The target is a GGDEF domain-containing protein, possibly a single domain of it. Its site is a mostly helical surface where hydrophobic side chains lie among charged ones.

Target sequence: MPIREELEEEDRRVRQLRIAVHLALSVIGQTNMSLPQAQEMVAATRSMALRLFPGKELAFDLIYLPRFRRLLAERFDDSRPILSG

Starting nanobody binder: QVQLQESGGGLVQAGGSLRLSCTTSGRISDTNAVSWFRQAPGEEREFVGAIFWLVGSTYYADSVKGRFTISRDNAKNTFYLQMNSLKTEDTAVYYCAANTGDGSISTPESYDYWGQGTQVTVSS

Here is the predicted structure of the unmutated complex.
Amino acid sequence: MPIREELEEEDRRVRQLRIAVHLALSVIGQTNMSLPQAQEMVAATRSMALRLFPGKELAFDLIYLPRFRRLLAERFDDSRPILSG
Amino acid sequence: QVQLQESGGGLVQAGGSLRLSCTTSGRISDTNAVSWFRQAPGEEREFVGAIFWLVGSTYYADSVKGRFTISRDNAKNTFYLQMNSLKTEDTAVYYCAANTGDGSISTPESYDYWGQGTQVTVSS
Repeated sequence: MPIREELEEEDRRVRQLRIAVHLALSVIGQTNMSLPQAQEMVAATRSMALRLFPGKELAFDLIYLPRFRRLLAERFDDSRPILSG
Repeated sequence: QVQLQESGGGLVQAGGSLRLSCTTSGRISDTNAVSWFRQAPGEEREFVGAIFWLVGSTYYADSVKGRFTISRDNAKNTFYLQMNSLKTEDTAVYYCAANTGDGSISTPESYDYWGQGTQVTVSS
């Protein structure tokens, strides 16, 4: 594969991931769903990211999980019980 | 605000196993990752491993990979460090810590909340 085609393919994968993350954030932020449903959507987004970029688990977890965490905290914290009770 | 309490430390023979617990309280949604660090006398704190709260993914320092396993029990708000094939070099005070912001998971300065520590001593 020519180097230009490799760079274009990588660019397509990056765009696909950014779109999927943006969509997941929007759906979680704008629709009625339970915390477990939101967690499933995060896990599904992560699974797709790992298929697009094998071996980049830590990068996804460092870059995108904090955004998902903040959104979930915003959506569910007022109704979430204190974990230690 | 997250509070952490370690337990399960003790004396164990080389080649043995020990399981540490880190009980968490407070807002778990303030937590990006929960990690284990260890510190031997006269040394800096050393990263052992981490678990990301949201998806449960785990990461380990090379020195413990294959021997140590981090897991969680959400019903008990507890994270575990299972330590197998222990060596005398594993002797240290073990800390659990919670990261709530950006930064490296392996850098102690990235962690805002710390437990008090539990001593693990591996005898030859």

Numbering runs sequentially along each chain, not by an antibody scheme. All structures are computed, and every outcome is a prediction from a modelled interface rather than a measurement.

Initially, CDR2 supplies most contacts: binder Phe52, Leu54 and Val55 cover a patch that includes target Val42, Leu58, Leu65 and Phe68, while binder Ser57 and Tyr59 hydrogen-bond to target Asp61.

## Round 1

Arg27His, Asp30Ser and Tyr59Thr together score far below the start. Binder Tyr59 had hydrogen-bonded to target Arg46, Asp61 and the backbone of Glu57 and Leu58, whereas the two CDR1 residues made little contact. Threonine is probably too short to replace it, but the variant has no reliable pose and no substitution is isolated.

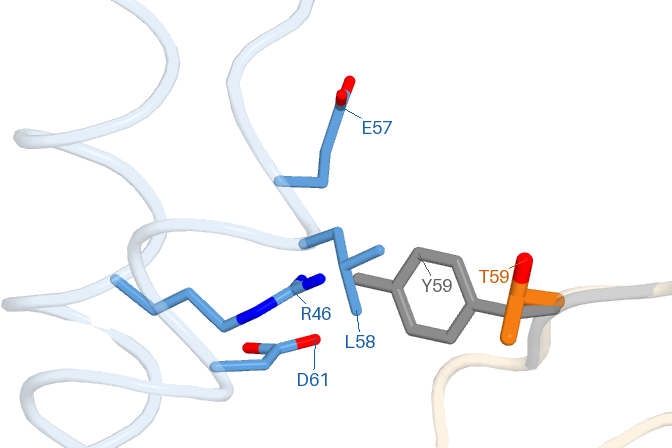
Tyr59Thr overlaid on the earlier pose, with the old side chain gray, the new one orange and target Arg46, Glu57, Leu58 and Asp61 blue. These views use one predicted model apiece and draw its polar contacts as dashes; only those that persist from model to model count as bonds in the text.

## Round 2

Leu54Lys, in CDR2, brings a large predicted loss. The leucine had rested against target Val42 and Phe68, so lysine likely puts a charge where the surface is nonpolar.

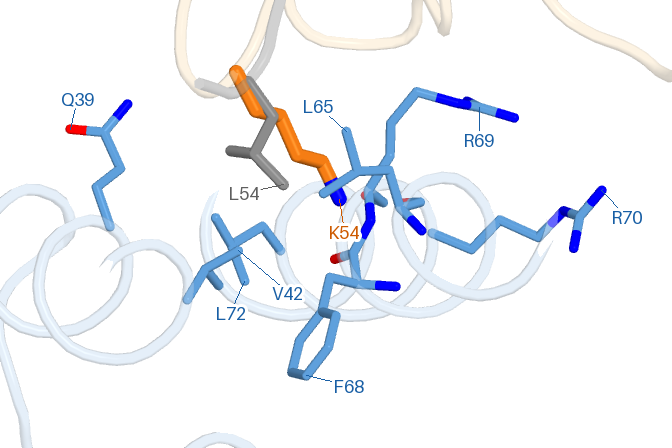
Leu54Lys on the earlier pose, near target Val42, Leu65 and Phe68.

## Round 3

With Arg27Lys and Leu54Phe, the design ranks far worse. Binder position 27 keeps its charge and position 54 stays hydrophobic. The ring may fit poorly beside target Val42 and Phe68, although the lysine could also contribute.

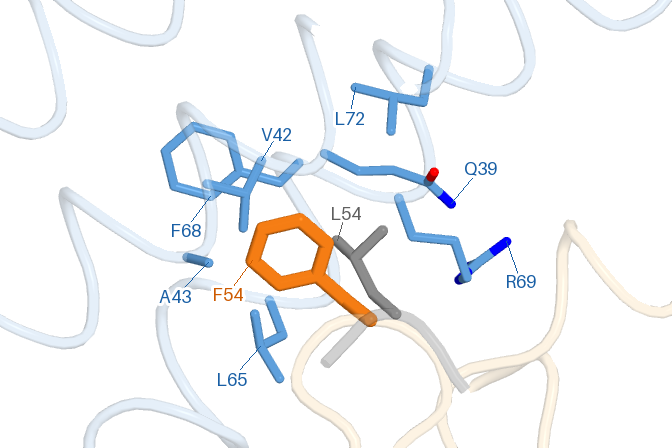
Leu54Phe on the earlier pose, near target Val42, Phe68 and Leu72.

## Round 4

Phe52Ile scores far below the start. The binder's ring had lain against target Leu58, Asp61 and Leu65. Isoleucine is also hydrophobic, but its smaller, branched shape presumably cannot cover that helical face.

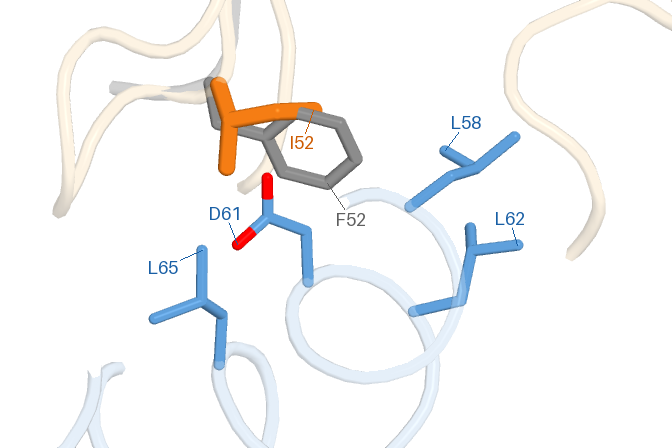
Phe52Ile on the earlier pose, facing target Leu58, Asp61, Leu62 and Leu65.

## Round 5

After Tyr59Ile and Asp102Leu, the modelled interface deteriorates sharply. Nonpolar side chains cannot make binder Tyr59's hydrogen bonds or the salt bridge from CDR3 Asp102 to target Arg70. Either loss could be responsible.

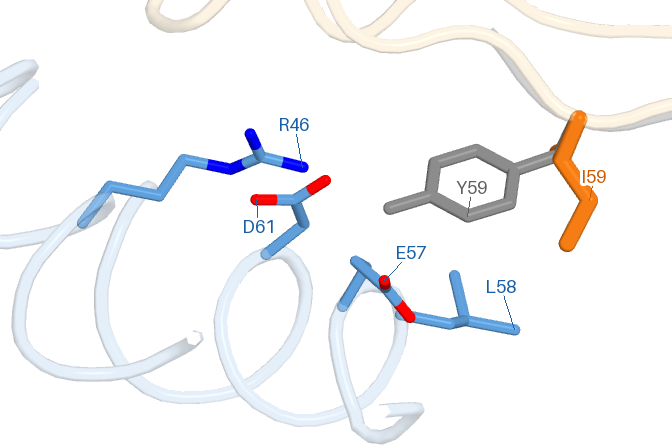
Tyr59Ile on the earlier pose, beside target Arg46, Glu57, Leu58 and Asp61.

## Round 6

Phe52Glu with Leu54Arg ranks far worse. Both original residues had covered hydrophobic parts of the target, including Leu65 and Phe68, where burying charges is probably costly.

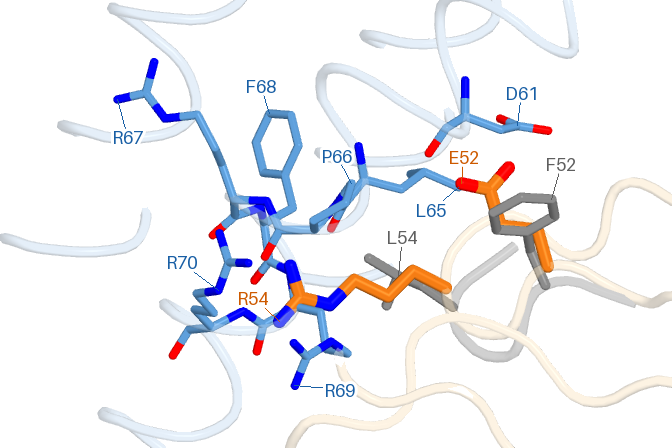
Phe52Glu and Leu54Arg on the earlier pose, near target Asp61, Leu65, Phe68 and Arg69.

## Round 7

Arg27Asp alone produces a large predicted loss. Binder Arg27 has no persistent contact in the starting model, so contacts do not explain this. Repulsion from nearby target Asp77 is one possibility.

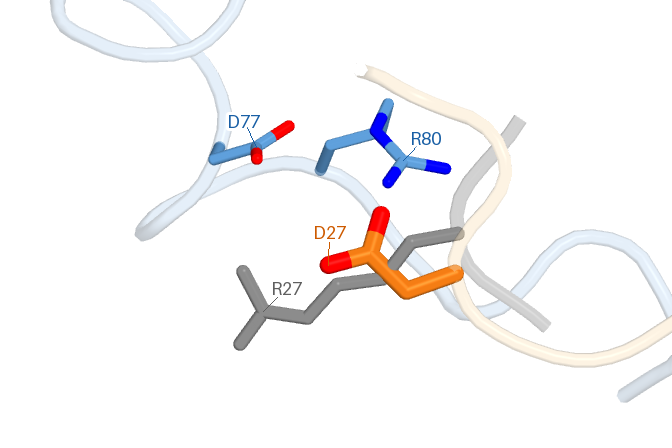
Arg27Asp on the earlier pose, with target Asp77 and Arg80.

## Round 8

Asn32Tyr and Asp102Arg score far below the start, which remains the running best. Binder Asn32 had leaned on target Arg69, and binder Asp102 had paired with target Arg70. Tyrosine may crowd the first arginine, while the reversed charge may repel the second.

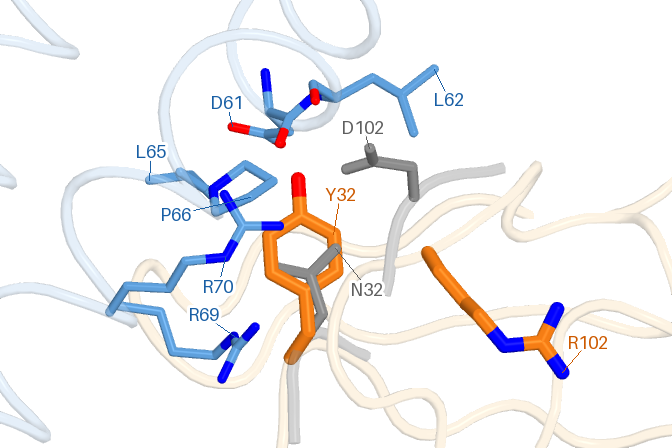
Asn32Tyr and Asp102Arg on the earlier pose, near target Pro66, Arg69 and Arg70.

## Round 9

Asp30Ile and Trp53Arg bring a large predicted gain, and both are carried forward. Where binder Asp30 only grazed target Arg69, Ile30 forms a backbone hydrogen bond to it. Binder Arg53 brushes the same residue, whereas the tryptophan had no consistent partner. Since the new bond uses the backbone, the loops may simply sit better, but neither substitution can be credited alone.

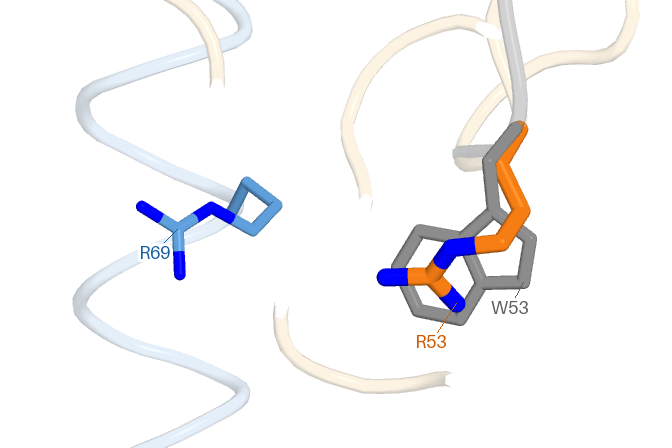
Trp53Arg beside target Arg69.

## Round 10

Ile30Asp, Ser57Lys and Gly101Leu rank far worse than the new running best. The first reverts the residue whose backbone bonds to target Arg69, and the second removes the hydroxyl bonded to target Asp61. The third adds bulk to CDR3 near target Pro66. Any of these could disturb the fit.

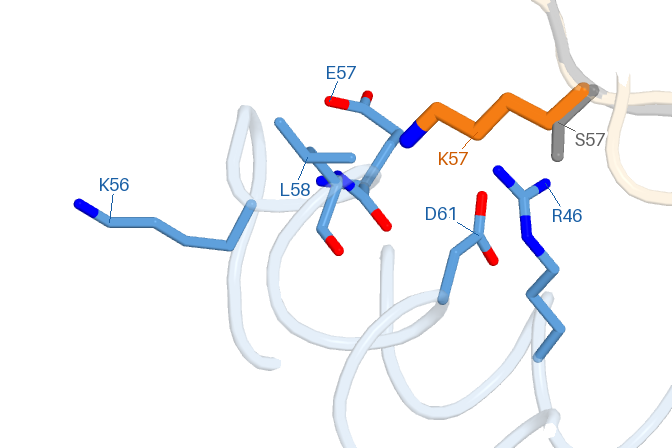
Ser57Lys on the earlier pose, near target Arg46, Glu57 and Asp61.

## Round 11

With Phe52Tyr and Thr100Ser, the modelled interface deteriorates greatly. An added hydroxyl may be unwelcome where the ring meets target Leu58 and Leu65. Binder Thr100 bonds to target Arg69 through its backbone, which serine retains, so any effect there is probably indirect.

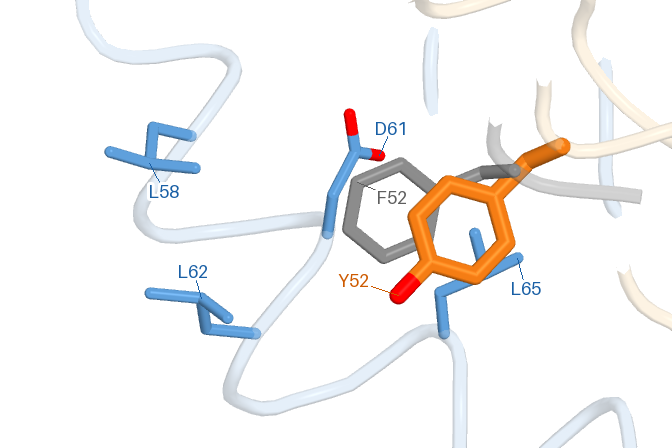
Phe52Tyr with target Leu58, Asp61, Leu62 and Leu65.

## Round 12

Asn32Asp scores above the running best and is kept. In CDR1, Asn32 had contacted target Pro66. Aspartate preserves that contact, settles against target Arg69 and forms a salt bridge with it. The two side chains are similar in size, so the added charge likely explains the improvement.

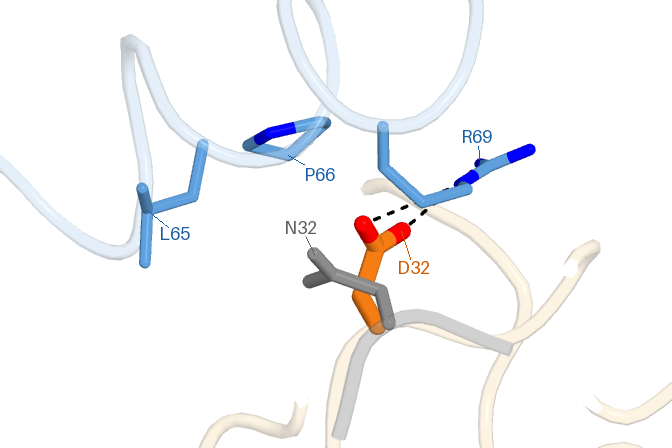
Asn32Asp with target Leu65, Pro66 and Arg69.

## Round 13

Leu54Ile and Ile105Arg give a large predicted loss. Binder Leu54 had fitted against target Val42, Phe68 and Arg69, while CDR3 Ile105 skimmed target Leu58 and Leu62. Altered branching at the first position or a charge at the second could spoil the packing.

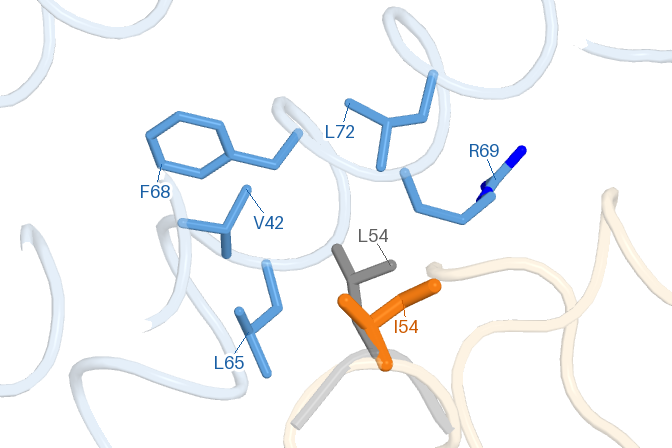
Leu54Ile on the earlier pose, near target Val42, Phe68 and Arg69.

## Round 14

Ser29Asp with Arg53Gln ranks worse. Binder position 29 trades a hydrogen bond to target Asp77 for contact with Ser79, and position 53 moves its light contact from target Arg69 to Pro81, Ile82 and Leu83. The binder shifts, losing its Arg27 salt bridge to target Asp77 and its Thr100 backbone bond to target Arg69. Repulsion between the new aspartate and Asp77 is a plausible trigger, though it is not tested separately.

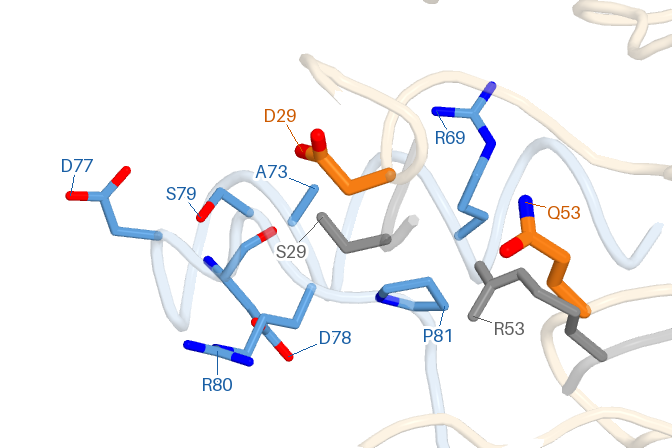
Ser29Asp and Arg53Gln with target Arg69, Asp77, Ser79 and Pro81.

## Round 15

Arg27Tyr, Arg53Ala and Tyr59Phe score far below the running best. By now binder Arg27 has a salt bridge to target Asp77 and a hydrogen bond to Ser79, and tyrosine lacks its charge. Phe59 lacks the hydroxyl for bonding around target Asp61. These changes probably matter more than the faint contact of binder Arg53.

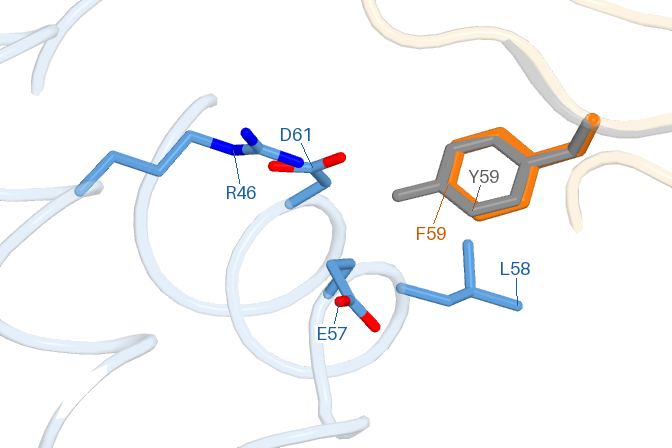
Tyr59Phe on the earlier pose, beside target Glu57, Leu58 and Asp61.

## Round 16

With Ser29Leu, Thr31Ile and Asn99Lys, the modelled interface improves, and all three are retained. Binder Leu29 gives up serine's hydrogen bond to target Asp77 and nestles against target Leu35, Ala73, Phe76 and Asp77. Binder Ile31 grazes target Arg69 as threonine did, and Lys99 gains a faint contact with target Leu62. The added hydrophobic packing is the likeliest explanation, but the contributions cannot be separated.

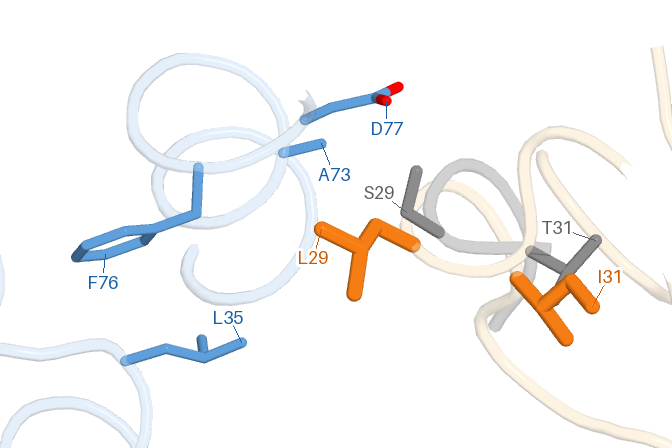
Ser29Leu and Thr31Ile with target Leu35, Ala73, Phe76 and Asp77.

## Round 17

Phe52Ser causes a large predicted loss. The ring had spanned target Leu58, Asp61, Leu62 and Leu65, a surface that small, polar serine presumably leaves uncovered.

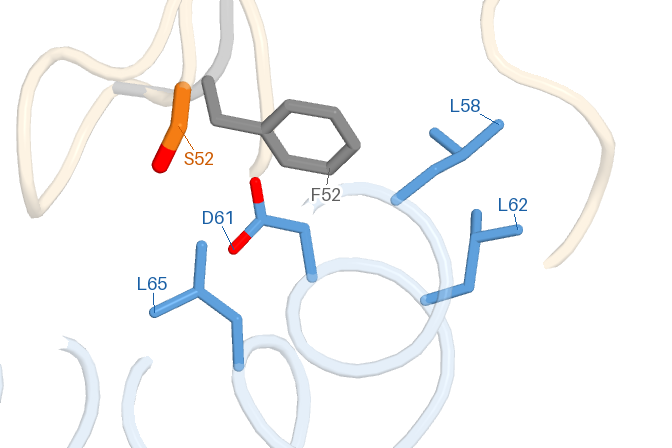
Phe52Ser with target Leu58, Asp61, Leu62 and Leu65.

## Round 18

Asp32Ser and Phe52Tyr rank far worse than the running best. Serine cannot keep the salt bridge to target Arg69, and tyrosine again brings a hydroxyl toward the target's leucines. Both may contribute, as Phe52Tyr is never tested alone.

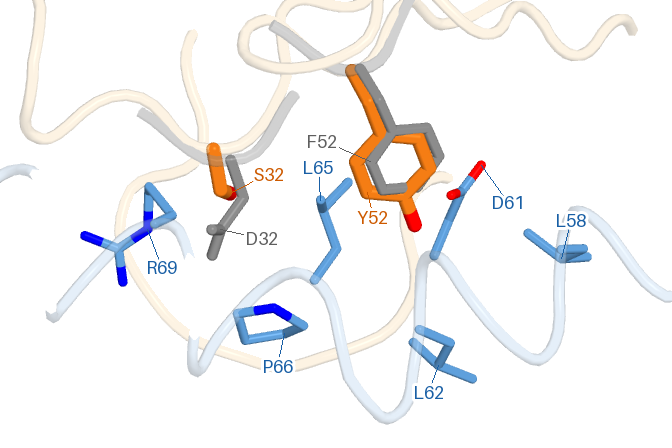
Asp32Ser and Phe52Tyr with target Leu58, Leu62, Leu65, Pro66 and Arg69.

## The best design and what the predictions favor

The design from round 16 is the best overall and ranks far better than the start. It carries Ser29Leu, Asp30Ile, Thr31Ile, Asn32Asp, Trp53Arg and Asn99Lys.

Final sequence: QVQLQESGGGLVQAGGSLRLSCTTSGRILIIDAVSWFRQAPGEEREFVGAIFRLVGSTYYADSVKGRFTISRDNAKNTFYLQMNSLKTEDTAVYYCAAKTGDGSISTPESYDYWGQGTQVTVSS

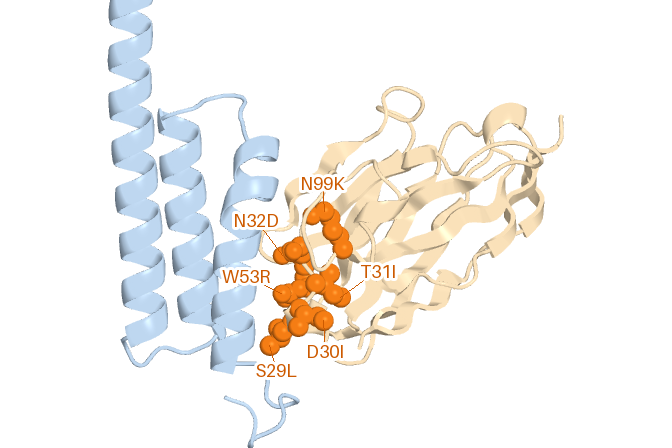
The final complex, with the target pale blue, the binder pale orange and side chains that differ from the start as orange spheres.

The predictions favor a closely fitted hydrophobic core in CDR2, with phenylalanine at 52 against the target's leucines, leucine at 54 against target Phe68, and Val55 alongside. Next to this core, binder Ser57 and Tyr59 offer hydroxyls to target Asp61.

In CDR1, they favor arginine at 27 opposite target Asp77, aspartate at 32 opposite target Arg69, and leucine at 29 by target Leu35, Ala73 and Phe76. Binder Ile30 and Thr100 also hold target Arg69 through backbone bonds. Of the retained substitutions, only Asn32Asp is supported by itself, and Ile30 and Arg53 are favored as a pair.

The models disfavor charges in the hydrophobic core, smaller residues at binder position 52 and an acid at 27. With less certainty, they also argue against an acid at 29, reshaping Leu54 or removing the hydroxyl of Tyr59.